Substitutions in a minibinder against a Clostridium botulinum DNA glycosylase

The target is a putative 3-methyladenine DNA glycosylase from Clostridium botulinum. Its binding site combines tyrosines, basic side chains and a partly acidic loop.

Target sequence: MRLTRDFYAKDARVLAKELLGKVLVREVDGIKLKGKIVETEAYIGAIDKASHAYGGRRTKRTEPLYGKPGIAYVYFIYGKYFCFNIISKTEGEAEGVLIRALEPLENINLISKLRFNKEFEELNNYQRKNITSGPSKLCMAFNINRDNNWEDLCESSSLYVEDVFYNDFEIIETVRVGIDYAEEARDFLWRYYIKDNAFVSVK

Starting minibinder, 86 residues: MSPEVQALFDRMRALIREAARRPRLDLAIIAQIKATRSEALQLAKAEGDEAAMDRVIEAFMMFFGNMPARFPGSEEDFEVNPKDDE

A model of the two together, with the target as the first chain:
């Protein structure tokens, strides 16, 4: 069942945990790619030195953060990388959830071609484990890019999240990854992942 | 990761922390971060350590994605030619 606006309209830390076990669906050329969300991070806008919106910062790039819950915020980094975030809480408040890793579920050969330009059986063990185990990796593998920025996950036919009622797992809460610039926010336990899942990017 | 790659990774992260402590954008530190990233990636690749390469890339990516928001008006300083890493 597609997740609705009410599901996204909550604190990013709550949403980040509730997104674990849900299925990200991406339609590419009439083919639905599916991946289970296994690792997330919460970013809490104005108070969070790791957030693009710390201190109430608002720029053309960060405008989606202030949009309604369930909007995609996809940003481009270093001429090459994309990161996919799902906006939370309420319009005008800049909070969101970074999707950090997926466990691939459906149409894995197309996922493999998008990520590595190879069939899945041609991949070595490292490539198979790391096909979608990272925020920019999953964007490449699922063809999530600038065209998906501002996309409404509650209404889109091409990018959305489904509840498949998979809840039989333990959640690990820990520090976020790669935020050396974020001073005291480096220590906040706002990264969540499914315990013992092989596709978690950093344990 | 090998001690040599770890030392480069730790140096890159220390430079990132220093850049974030500066009240203004310091392009010399940014250049050092880029150079340290390149050296770490080259060594990790030579050692066949894909996991180390991934860690270096992500720390850099997260830093580089944040800096335009931290230093308004600096957006052009963080645009790069995608071919620079090829």
């Amino acid at each position: 069942m597609r997740l609705t606006r009410d599901f996204y309209a909550k604190d990013a830390r709550v949403l980040a945990k509730e997104l674990l076990g849900k299925v990200l669906v991406r339609e590419v050329d009439g083919i639905k790619l599916k991946g289970k969300i296994v690792e997330t991070e919460a970013y809490i806008g104005a108070i969070d030195k790791a957030s693009h919106a710390y201190g109430g910062r608002r720029t053309k790039r960060t405008e989606p953060l202030y949009g309604k819950p369930g909007i995609a915020y996809v940003y481009f980094i270093y001429g090459k990388y994309f990161c996919f975030n799902i906006i939370s809480k309420t319009e005008g408040e800049a909070e969101g959830v970074l999707i950090r890793a997926l466990e691939p579920l459906e149409n894995i050969n197309l996922i493999s071609k998008l990520r590595f330009n190879k069939e899945f059986e041609e991949l070595n063990n490292y490539q198979r484990k790391n096909i979608t185990s990272g925020p920019s990796k999953l964007c490449m593998a699922f063809n999530i890019n600038r065209d998906n920025n501002w996309e409404d996950l509650c209404e889109s036919s091409s990018l959305y999240v489904e509840d498949v009622f998979y809840n039989d797992f333990e959640i690990i809460e820990t520090v976020r990854v790669g935020i050396d610039y974020a001073e005291e926010a480096r220590d906040f336990l706002w990264r969540y992942y499914i315990k013992d899942n092989a596709f978690v990017s950093v344990k | 990761m090998s001690p040599e790659v770890q030392a480069l990774f730790d140096r890159m992260r220390a430079l990132i922390r220093e850049a974030a402590r500066r009240p203004r954008l310091d392009l010399a530190i940014i250049a050092q971060i880029k150079a340290t990233r390149s050296e770490a990636l080259q060594l990790a690749k030579a050692e066949g350590d894909e996991a180390a390469m991934d860690r270096v890339i992500e720390a850099f990516m997260m830093f580089f994605g944040n800096m335009p928001a931290r230093f308004p008006g600096s957006e052009e300083d963080f645009e790069v030619n995608p071919k620079d890493d090829e």

All structures and binding outcomes described here are computational predictions, not measurements.

The binder's third helix makes most of the contact, reaching target Tyr78, Tyr81, Tyr126 and Tyr181 and forming salt bridges with target Arg100 and Lys137. Its first helix meets target Asp180, and its tail lies against target Tyr78. Each step modifies the baseline, the best design so far. Substitutions always belong to the binder, and target residues are marked as such.

What does Glu50→Ser + Met61→Ile + Gly65→Asp do? It scores far below the baseline. Originally Glu50 rests on target Tyr126, Met61 nestles against target Ile77, Tyr81 and Cys83, and the Gly65 backbone hydrogen-bonds to target His52 and Arg61. The variant cannot be placed reliably. Aspartate may crowd a close approach, or branched isoleucine may fit poorly, but no cause is isolated.

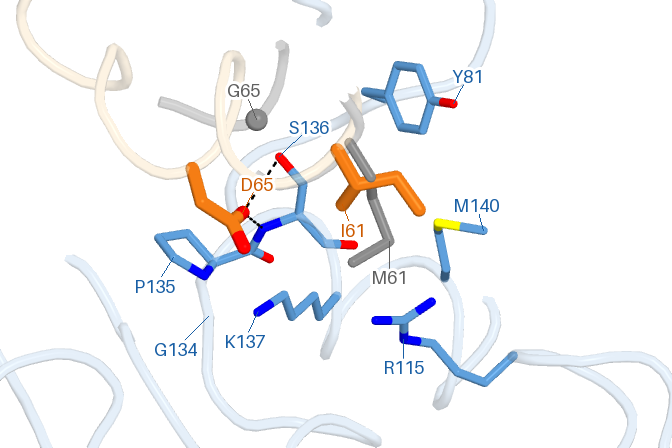
Gly65→Asp and Met61→Ile near target Tyr81, Pro135 and Lys137, with the old binder overlaid on the new pose, old side chains gray, new ones orange and target residues blue. Each close-up shows one of several predicted models, with close polar atoms joined by dashes; the discussion ignores those that don't recur across predictions.

How does Glu50→His + Arg70→Trp fare? It ties with the baseline. His50 keeps the backbone hydrogen bond to target Tyr126, which needs no particular side chain. Trp70 trades a salt bridge with target Glu183 for packing against target Lys49, His52 and Tyr54, perhaps an even exchange.

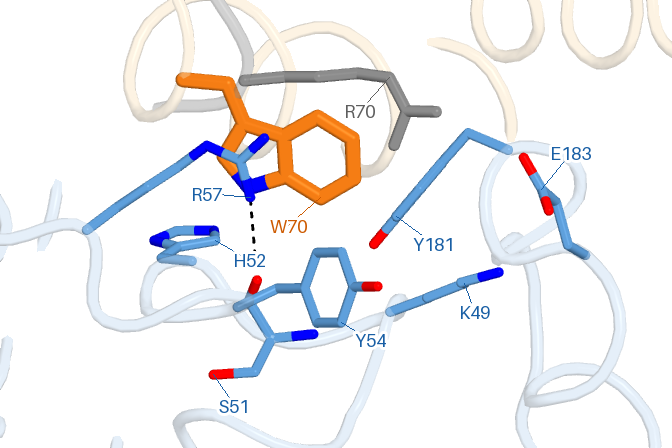
Arg70→Trp with target Lys49, His52, Tyr54, Arg57 and Glu183.

And Arg17→Tyr + Arg70→Trp? This pair is strongly disfavored by the calculation. The arginines' salt bridges to target Asp180 and Glu183 disappear, and both new rings lean on target Tyr181. Since Trp70 is tolerated in the previous step, suspicion falls on losing Arg17, or on removing both positive charges beside the acidic loop.

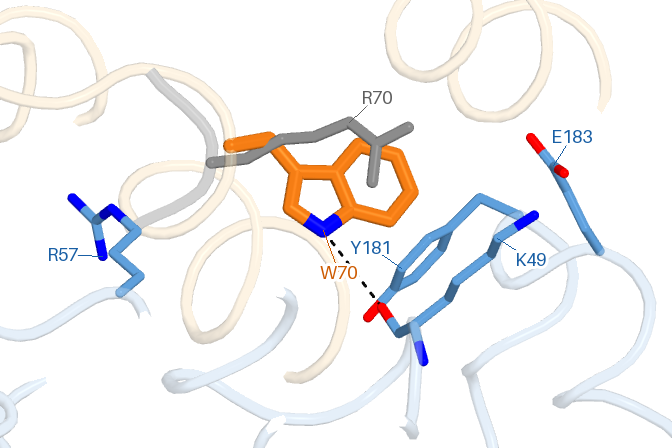
Arg70→Trp with target Lys49, Arg57, Tyr181 and Glu183.

What follows from Ala20→Asn + Ala69→Gln? The variant underperforms in silico by a wide margin. The alanines touch target Tyr181 and His52, respectively, and their replacements add hydrogen bonds to those residues. Yet Arg17 loses its salt bridge to target Asp180, and Arg13 and Ile16 no longer rest against that aspartate. Larger side chains may be displacing the first helix.

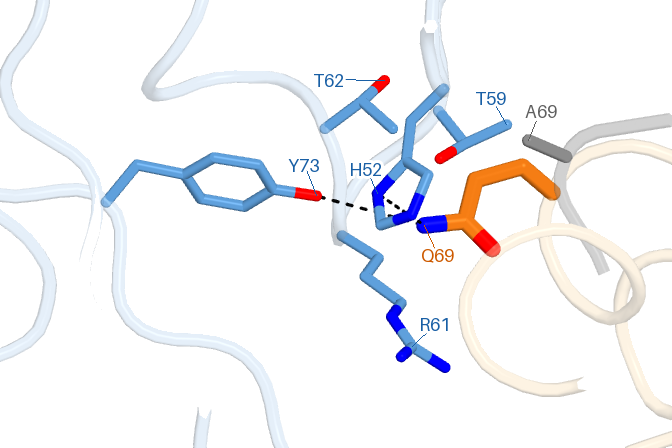
Ala69→Gln with target His52, Arg61, Thr62 and Tyr73.

Where does Arg13→Gln + Asn66→His + Ala69→Ser land? About level with the baseline. Gln13 gives up a salt bridge to target Asp180, His66 preserves the hydrogen bond to the backbone of target Ala50, and Ser69 stays against target His52. The charge at position 13 thus appears dispensable.

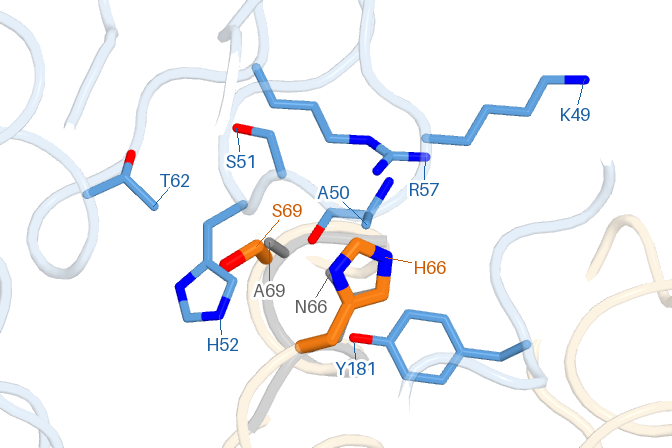
Asn66→His and Ala69→Ser with target Ala50, His52 and Tyr181.

What about Arg13→Glu + Ile16→Glu + Val80→Pro? It is predicted to improve binding, and all three substitutions enter the baseline. Glu13 now faces target Asp180 with a like charge, and Glu16 only grazes target Tyr181, where isoleucine sat closely, so these contacts do not explain the gain. Pro80 keeps valine's contact with target Tyr78, which binder Lys34 and Glu79 now also reach. Proline may steady the tail, though its contribution is not isolated.

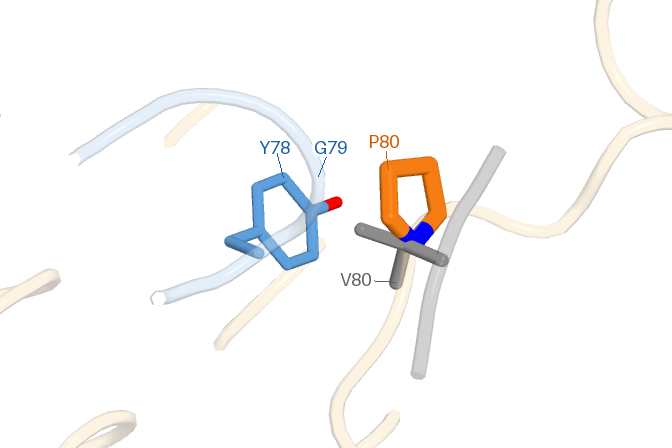
Val80→Pro with target Tyr78 and Gly79.

What happens with Pro68→Val alone? It scores slightly above the baseline and is carried forward. Both residues lie against target Arg61, while elsewhere Arg37 gains a hydrogen bond to target Tyr78. Proline lacks the amide hydrogen that helices use for backbone bonding, so removing it plausibly eases the third helix.

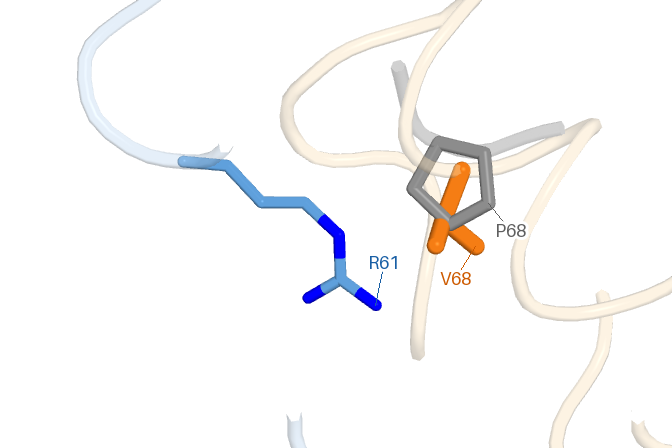
Pro68→Val with target Arg61.

How does Asn66→His + Val68→Gln + Pro80→Val compare? Predicted binding is essentially unchanged. His66 stays on target Tyr181 but drops asparagine's hydrogen bonds to the backbone of target Lys49 and Ala50. Gln68 hydrogen-bonds to target Arg61, and Val80 still meets target Tyr78. This tie cautions against crediting Pro80 for the earlier gain.

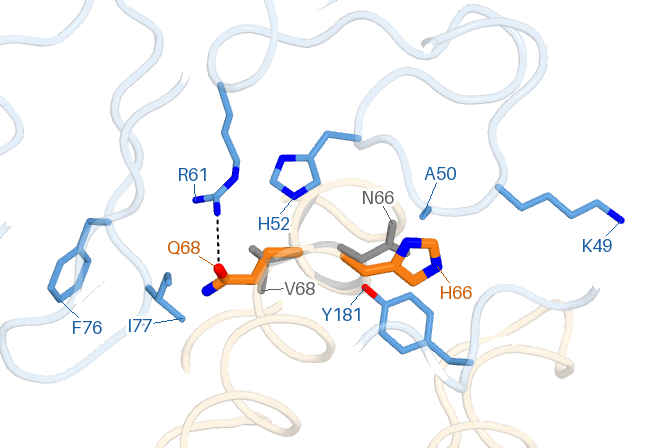
Asn66→His and Val68→Gln with target Lys49, Ala50, Arg61 and Tyr181.

And Val68→Gln by itself? The calculation has no clear preference. Glutamine exchanges valine's contact with target Arg61 for hydrogen bonds to the backbone of target Phe76 and Tyr78. That such different side chains tie supports the idea that removing proline is what counts.

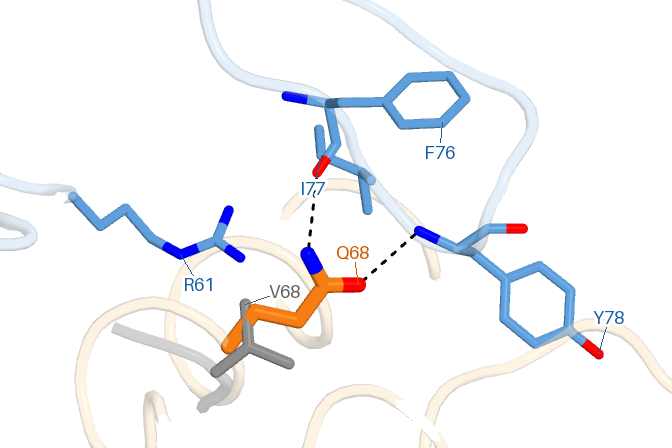
Val68→Gln with target Arg61, Phe76, Ile77 and Tyr78.

What comes of Glu13→Gln + Asn66→His? It scores alongside the baseline. Gln13 remains against target Asp180 without the like charge, while His66 again loses the hydrogen bonds to the target backbone. The effects may cancel, or both may be small.

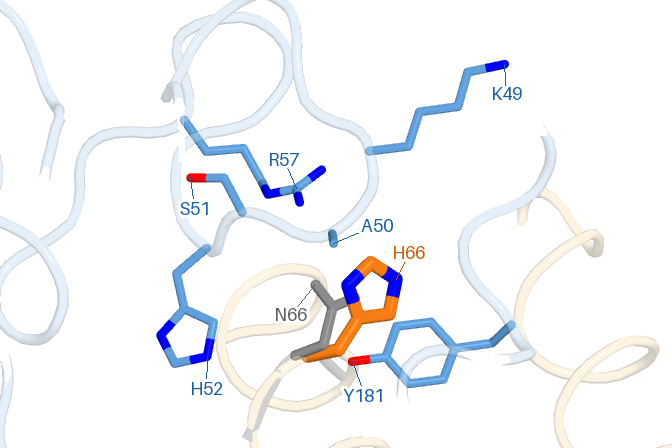
Asn66→His with target Lys49, Ala50 and Tyr181.

Does Asn66→His + Val68→Gln shift the prediction? Not appreciably, and the baseline stays. His66 retains only the contact with target Tyr181, while Gln68 hydrogen-bonds to target Arg61 and the backbone of target Ile77. New polar contacts need not help, since they replace bonds to water.

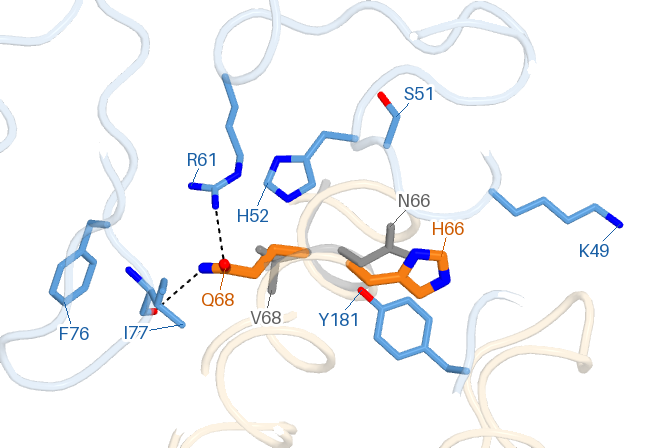
Asn66→His and Val68→Gln with target Arg61, Ile77 and Tyr181.

What is the effect of Glu13→Arg + Gly65→Ser + Asn66→Phe? In silico, roughly a draw. Arg13 restores the salt bridge to target Asp180, and Phe66 settles on target Tyr181 and Ala182 without asparagine's hydrogen bonds. Ser65 loses glycine's backbone bond to target His52, and Glu58 its bridge to target Arg100. Gains may offset losses, and glycine is evidently not obligatory at position 65.

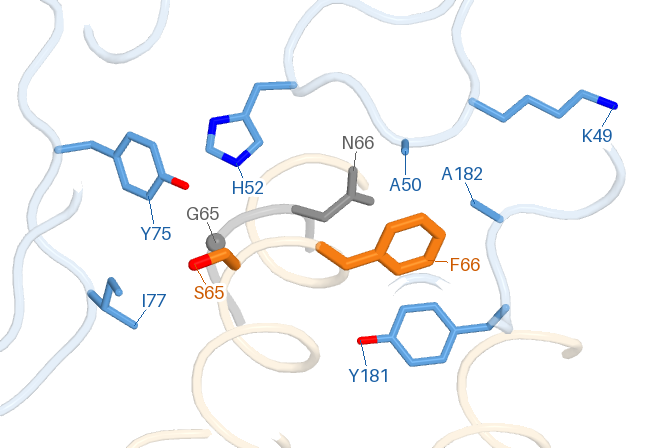
Asn66→Phe and Gly65→Ser with target His52, Tyr75, Tyr181 and Ala182.

How does Glu13→Gln + Phe64→Ala turn out? It outperforms the baseline in silico and replaces it. Gln13 removes the like charge beside target Asp180. Phe64 lay against target Ile77 and Tyr78, whereas Ala64 merely brushes the isoleucine. Gln13 brought no gain when paired with His66, which hints that shedding the ring helps, but neither substitution is tested alone and the lost packing offers no explanation.

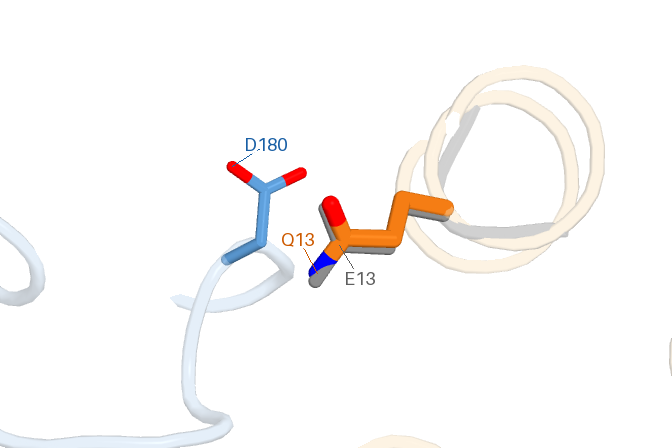
Glu13→Gln with target Asp180.

What of Ala51→Phe + Val68→Asp + Glu79→Tyr? It roughly matches the baseline. Phe51, like alanine, hardly reaches target Tyr126. Asp68 turns the contact with target Arg61 into a salt bridge, and Tyr79 finds target Tyr78 where glutamate had no steady partner. Binder Arg55, however, approaches target Arg100 and Lys137, and that repulsion may offset the additions.

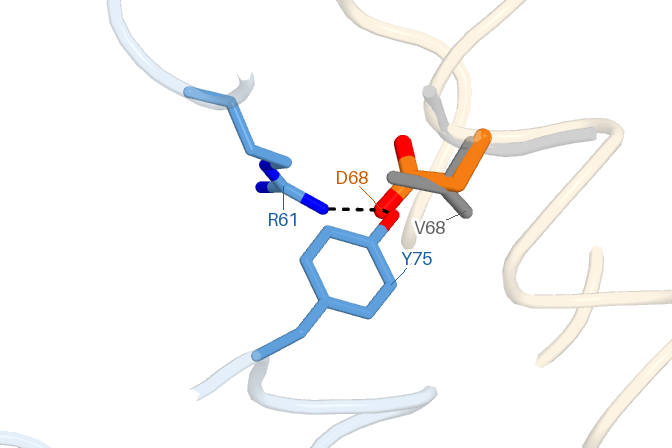
Val68→Asp with target Arg61 and Tyr75.

Where does Gln13→Arg + Arg37→Met leave us? Predicted binding holds steady. Arg13 again pairs with target Asp180, while Met37, in the second helix, replaces a hydrogen bond to target Tyr78 with nonpolar contact. Tyrosine offers both a hydroxyl and a ring, so either partner may serve.

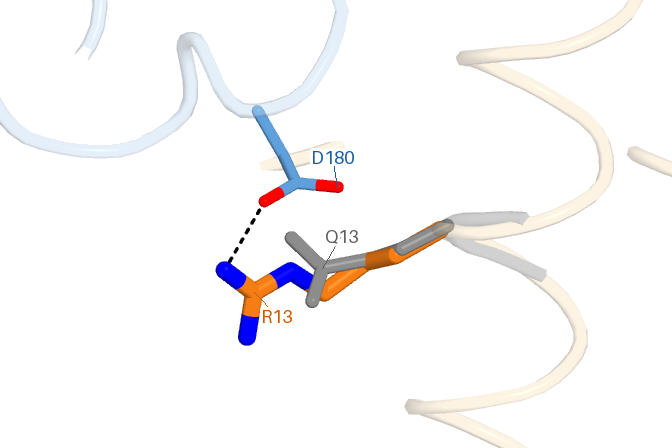
Gln13→Arg with target Asp180.

What does Asn66→His do on its own? It is neither favored nor disfavored by the calculation, so asparagine stays. Histidine forfeits hydrogen bonds to the backbone of target Ala50 and Ser51 but remains against target Tyr181. Every residue tried here shares that ring contact, suggesting that it suffices.

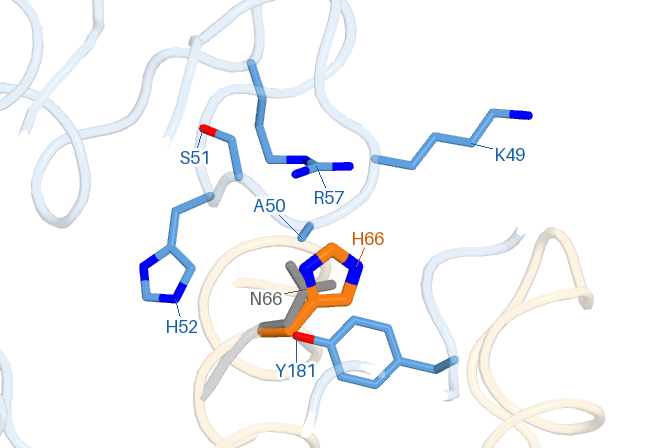
Asn66→His with target Ala50, Ser51 and Tyr181.

The best design overall carries Arg13→Gln + Ile16→Glu + Phe64→Ala + Pro68→Val + Val80→Pro. It scores far above the start, and its interface is predicted with confidence.

Its sequence: MSPEVQALFDRMQALEREAARRPRLDLAIIAQIKATRSEALQLAKAEGDEAAMDRVIEAFMMFAGNMVARFPGSEEDFEPNPKDDE

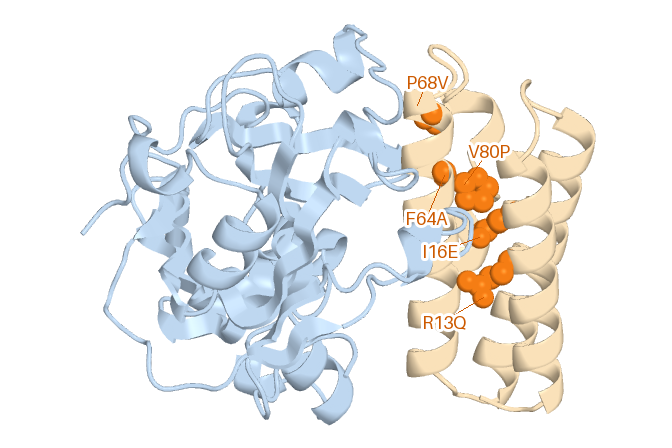
The whole final complex, with the target pale blue, the binder pale orange and side chains that differ from the start as orange spheres.

What, then, does this target want? The predictions favor a third helix that presents acids to the target's basic residues, with Asp54 at target Lys137 and Glu58 at target Arg100. Its hydrophobic side chains cover the tyrosines: Ile57 and Met61 on target Tyr81, Phe60 on target Tyr78, and Phe63 on target Tyr181. These roles rest mostly on modelled contacts, since only Met61 among them is ever substituted. Arg17 supplies a positive partner for target Asp180, while Arg37 and Pro80 attend target Tyr78.

Around that core, the calculation favors neutral Gln13 together with small Ala64, and slightly prefers valine to proline at position 68, where glutamine does about as well as valine. Position 66 accepts an amide or a ring against target Tyr181. The combinations predicted to impair binding are those that enlarge both Ala20 and Ala69, replace both Arg17 and Arg70 with aromatics, or bring in Asp65 with Ile61 and Ser50. Extra hydrogen bonds and salt bridges alone are no assurance of stronger predicted binding.